Biochemist: The target is a homing endonuclease LAGLIDADG domain-containing protein from unclassified Nitrososphaerota.

Target sequence: MLEVNKKIQPGFFCDKSILENGIEFIGFINKLGRMEGAIFNSDINLTGERKEMYMMQLRLQSSMQDDFDSELGPVSYNVTERGKSKFVSIVNFPYIVLAIMKKSKNHIAAIGKIKTAIRNFPNFNRETTVKESDLV

Starting binder: SLEEILKALAPNLSDEDRDELEVAVRFVEYALRRVEDDDDDDDDRGEAEFKQAIEMLIKFILRLARRARERS

Structural biologist: All structures here are computer models, and the binding outcomes are predictions drawn from them rather than measurements.

Biochemist: The first trial makes two swaps in the binder, E20D and F27Y. E20 touches and hydrogen-bonds to target S63, while F27 lies against target M53, M56 and L60. Would the pair likely compromise the binder's hold?

Structural biologist: Unlikely; the predicted hold tightens, and this becomes the running best. D20 keeps the hydrogen bond. Y27 leaves L60 but stays on both methionines and hydrogen-bonds to target Q57. That added bond may help, though neither swap can take sole credit.

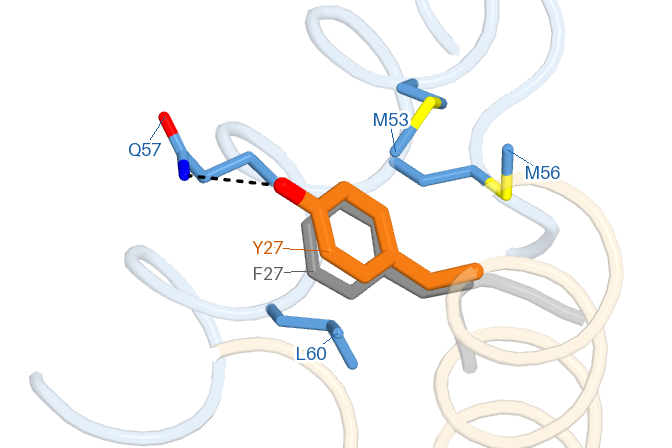
F27Y beside target M53, M56, Q57 and L60, with the old side chain gray, the new one orange and target residues blue. Dashes in these pictures mark polar contacts in a single prediction; the discussion ignores those that don't recur across predictions.

Biochemist: Next come R26F and A31I. R26 hydrogen-bonds to the backbone of target L32 and rests on target R34 and M56; A31 grazes target M53. Is predicted affinity intact?

Structural biologist: No, predicted affinity drops sharply, and no reliable binding arrangement emerges. Phenylalanine cannot make arginine's hydrogen bond, and isoleucine may crowd its surroundings, but either could be responsible.

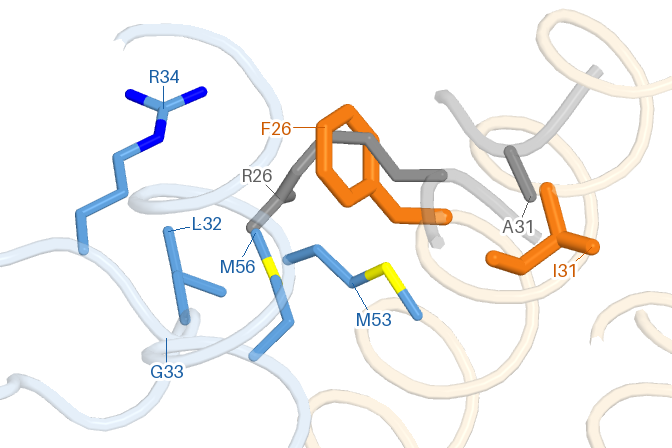
R26F and A31I with target L32, G33, R34, M53 and M56.

Biochemist: R67, in the binder's third helix, forms a salt bridge with target D67. Is R67N a predicted gain or loss?

Structural biologist: Seemingly a loss. N67 makes no lasting contact, probably because a short, neutral side chain cannot replace arginine's reach and charge.

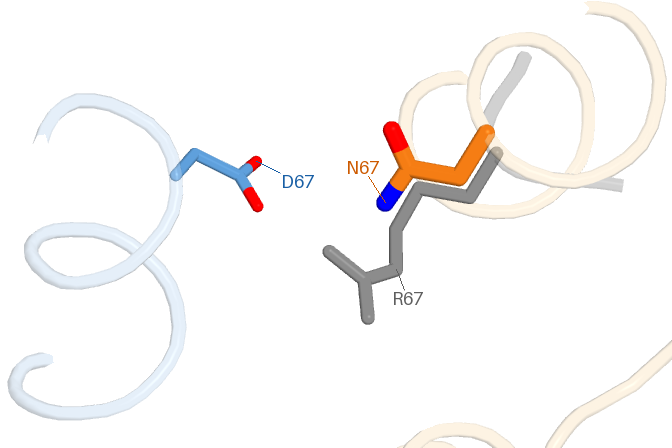
R67N with target D67.

Biochemist: Take Y27A with R34K. Y27 contacts target M53, M56 and Q57; binder R34 leans on target M53 and the like-charged R50. Does the modelled variant hold on as well as before?

Structural biologist: No, it is predicted to hold far less well, and its placement becomes uncertain. Removing the ring plausibly leaves a gap over the methionines, although the lysine may contribute too.

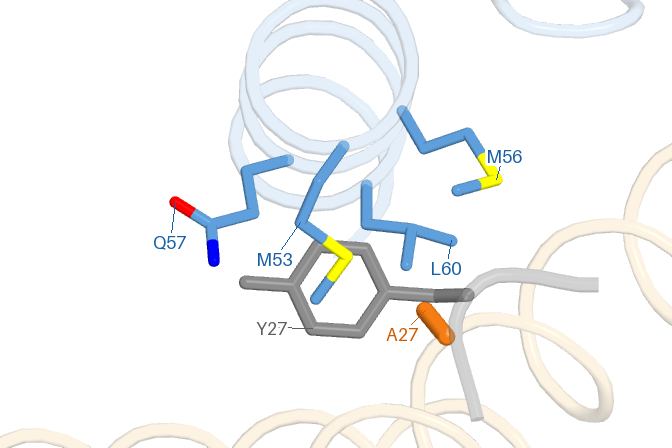
Y27A with target M53, M56, Q57 and L60.

Biochemist: Y30, in the second helix, covers target E49, E52, M53 and M56 and hydrogen-bonds to E52. Is Y30A predicted to outperform the running best?

Structural biologist: No, they perform alike in the models, so Y30 stays. A30 touches only M53, while binder R33 now rests against target E49. The tyrosine appears dispensable despite its extensive contacts.

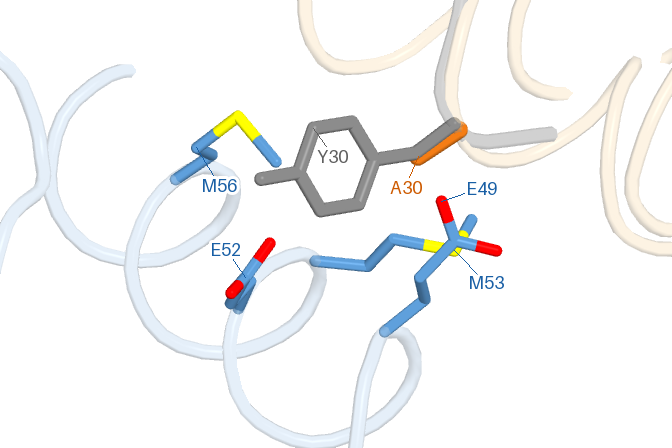
Y30A with target E49, E52, M53 and M56.

Biochemist: L13 sits in a binder loop, with no regular target contact. True or false: L13A strengthens predicted binding.

Structural biologist: True, predicted binding improves, and the swap joins the running best. A13 makes no steady contact either. However, binder R63 gains a hydrogen bond to target S63, and binder E16 no longer sits near the like-charged target D66. The effect may be indirect, through a small shift in how the helices sit.

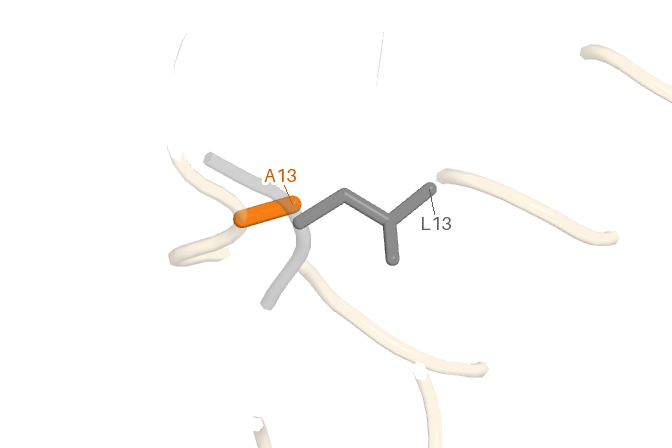
L13A, with no target residue close enough to draw.

Biochemist: R63 hydrogen-bonds to target S63, including its backbone, touches target M64 and forms a salt bridge with target D67. Would R63T likely compromise the hold?

Structural biologist: Yes, the predicted hold weakens greatly. T63 only brushes D67, and although binder R67 picks up the bond to the S63 backbone, that seems insufficient. Threonine probably lacks both the length and the charge needed here.

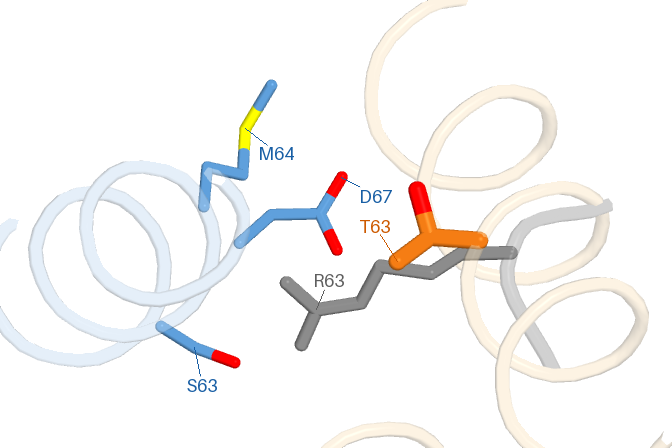
R63T with target S63, M64 and D67.

Biochemist: Binder M56 rests on target L60. Does M56I leave computed affinity intact?

Structural biologist: Yes, computed affinity is about the same, and the running best stands. I56 scarcely reaches L60, and binder R63 comes off target M64, suggesting that neither contact is decisive.

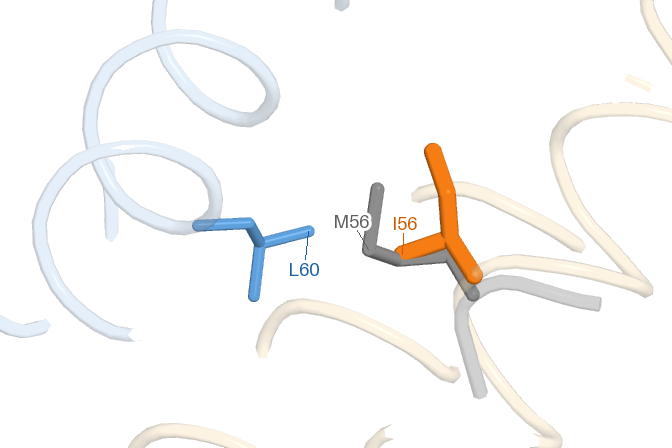
M56I with target L60.

Biochemist: Back to Y30, which lies across target E49, E52, M53 and M56. Is Y30E a gain or a loss in the predictions?

Structural biologist: A predicted loss. E30 touches E49 and M53 but puts negative charge beside E49 and E52, and binder D37 also ends up near target E49. Since alanine is tolerated here, repulsion is a likelier cause than the missing ring.

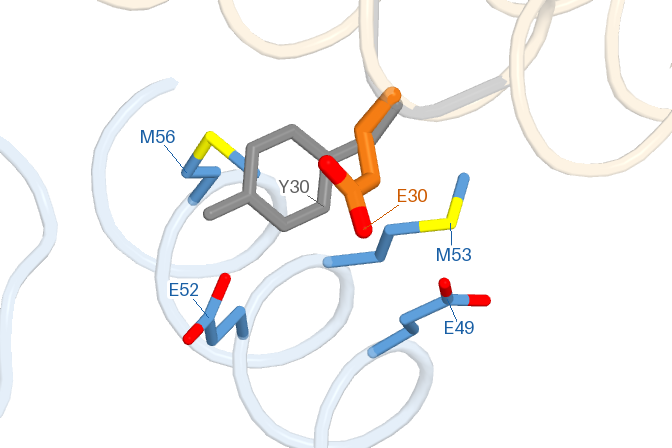
Y30E with target E49, E52, M53 and M56.

Biochemist: Now R26K with E49F. R26 bonds to the target's L32 backbone and lies on its R34 and M56; binder E49 forms a salt bridge with target R50. Is the variant expected to hold on as well?

Structural biologist: No, its modelled hold is much weaker. K26 still touches M56 and remains near R34's positive charge, but loses the backbone bond. F49 trades the salt bridge for contact with target M53. Either lost polar interaction could matter.

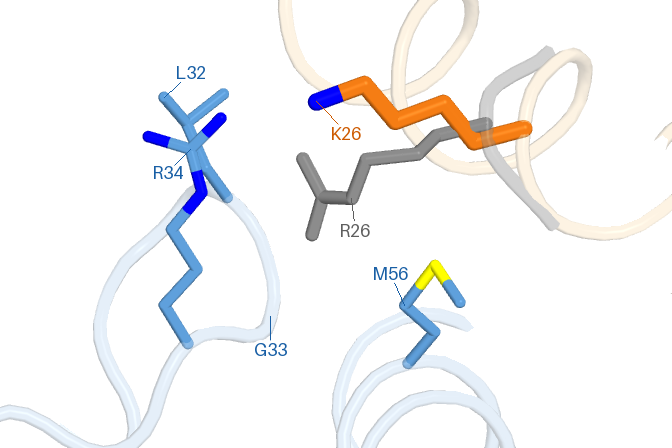
R26K with target L32, G33, R34 and M56.

Biochemist: Another trial pairs R26E with F60L. R26 has those same contacts, and F60 sits against target L60, S63 and M64. Does this outperform the running best in the models?

Structural biologist: No, it is predicted to underperform badly. E26 forms a salt bridge with target R34 and keeps touching M56, but the backbone bond is gone. The new leucine only skims target L60 and M64. Pairing the charges evidently doesn't offset the combined losses.

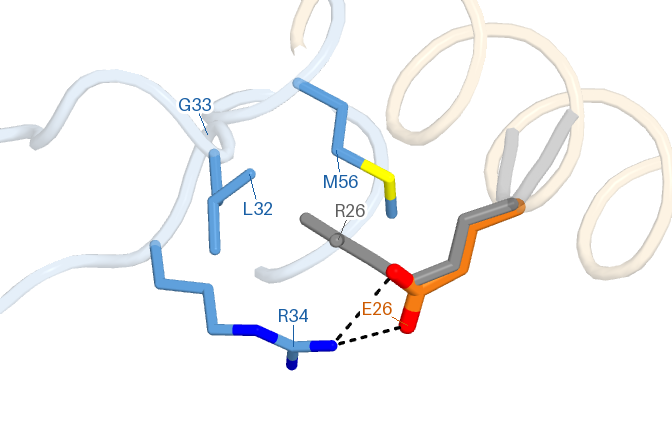
R26E with target L32, G33, R34 and M56.

Biochemist: K59, in the third helix, makes only glancing contact with target M64. True or false: K59Y strengthens modelled binding.

Structural biologist: True, modelled binding improves, making this the running best. Y59 settles on M64, which binder R63 no longer touches, and hydrogen-bonds to target D67. Tyrosine seems suited to this spot, offering a ring to the methionine and a hydroxyl to the aspartate.

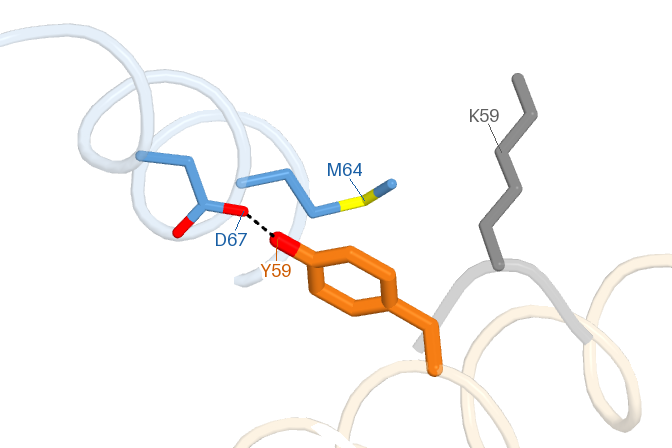
K59Y with target M64 and D67.

Biochemist: F60 still lies against target L60, S63 and M64. Would F60L alone likely compromise the hold?

Structural biologist: Yes, the predicted hold loosens. The leucine hardly reaches target L60 and S63. It is hydrophobic too, but probably too small to fill the ring's space.

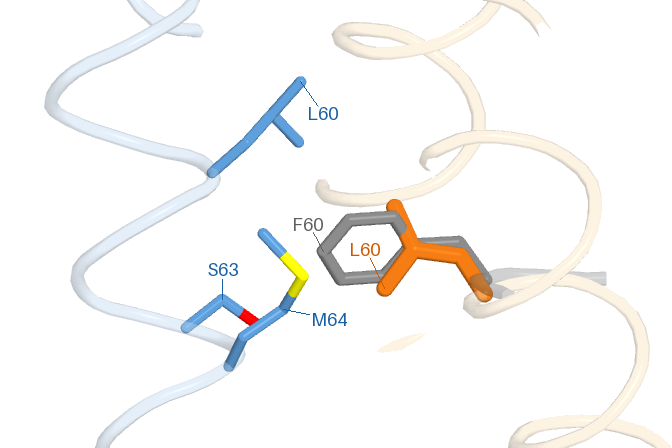
F60L with target L60, S63 and M64.

Biochemist: D41, in a binder loop, has no persistent target contact. Does D41E leave predicted affinity intact?

Structural biologist: Yes, predicted affinity is essentially unchanged, so D41 stays. E41 also stays clear of the target and has the same charge, so presumably little is disturbed.

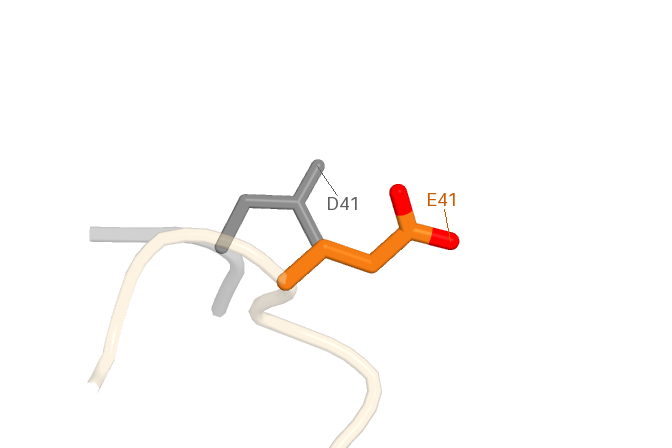
D41E, with no target residue near enough to show.

Biochemist: Consider D19Y with R63H. D19 touches target L32, while R63 hydrogen-bonds to target S63 and pairs with target D67. A predicted gain or loss?

Structural biologist: Seemingly a loss. Y19 contacts target K31 as well as L32, but H63 gives up the polar bonds and just grazes D67. Given the R63T result, the missing arginine is the likelier cause, though the tyrosine's own effect is unknown.

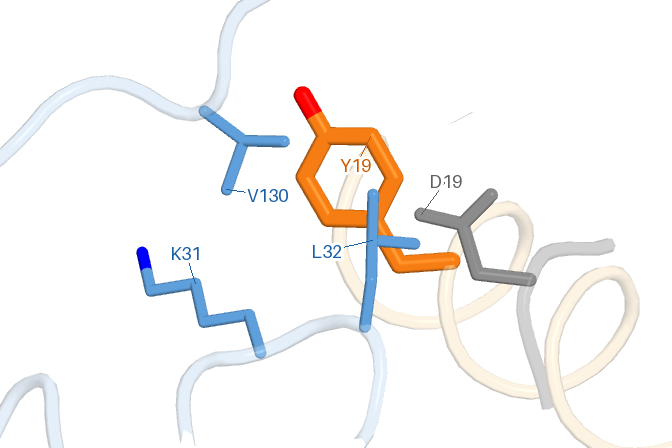
D19Y with target K31, L32 and V130.

Biochemist: Binder M56 again rests on target L60. Is M56V expected to hold on as well as the running best?

Structural biologist: Yes, about as well in the models, and the methionine stays. V56 touches target M64 instead, and binder Y27 loses some contact with target Q57. As with isoleucine, a branched hydrophobic side chain seems acceptable here.

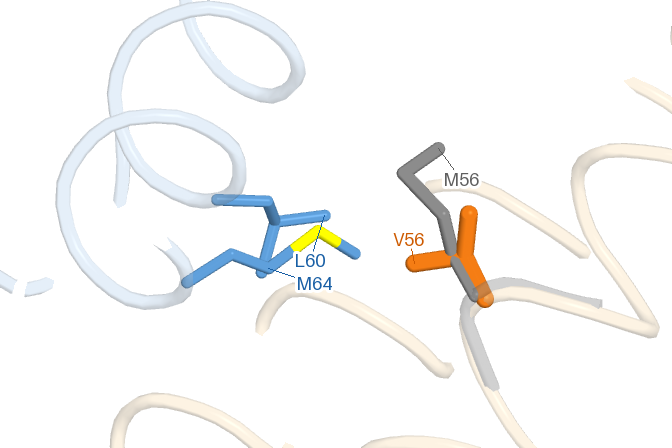
M56V with target L60 and M64.

Biochemist: Which design is best overall?

Structural biologist: The one carrying L13A, E20D, F27Y and K59Y. It is predicted to bind far better than the starting design, with a confidently modelled interface.

Final binder: SLEEILKALAPNASDEDRDDLEVAVRYVEYALRRVEDDDDDDDDRGEAEFKQAIEMLIYFILRLARRARERS

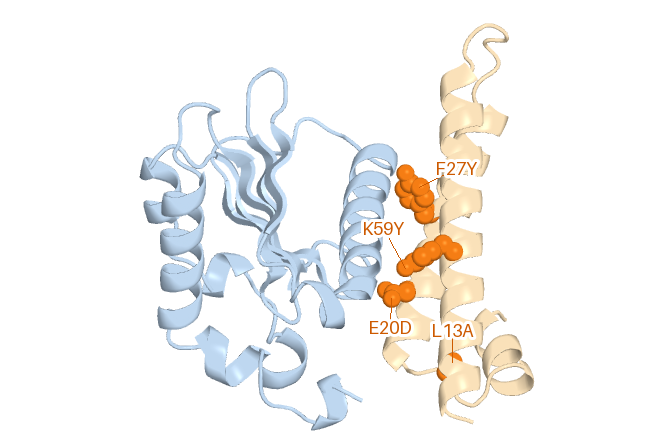
The final complex, with the target pale blue, the binder pale orange and side chains that differ from the start as orange spheres.

Biochemist: What does this target want from a binder?

Structural biologist: The predictions favor a nonpolar core with polar anchors around it. Binder V23, A24, Y27 and F60 cover the target's helical patch of M53, M56 and L60. Position 60 prefers phenylalanine to leucine, and tyrosine at 59 bridges target M64 and D67. Arginines at 63 and 67 pair with D67, with R63 also bonding to target S63.

Tyrosine at 27, reaching target Q57, and arginine at 26, reaching the target's L32 backbone, look worth keeping, though both are only changed alongside other swaps. Alanine is favored at loop position 13, while 56 accepts several hydrophobic residues and 30 tolerates alanine. The models argue against negative charge at 30, beside target E49 and E52, against shrinking the ring at 60, and against short, neutral replacements for the arginines facing D67.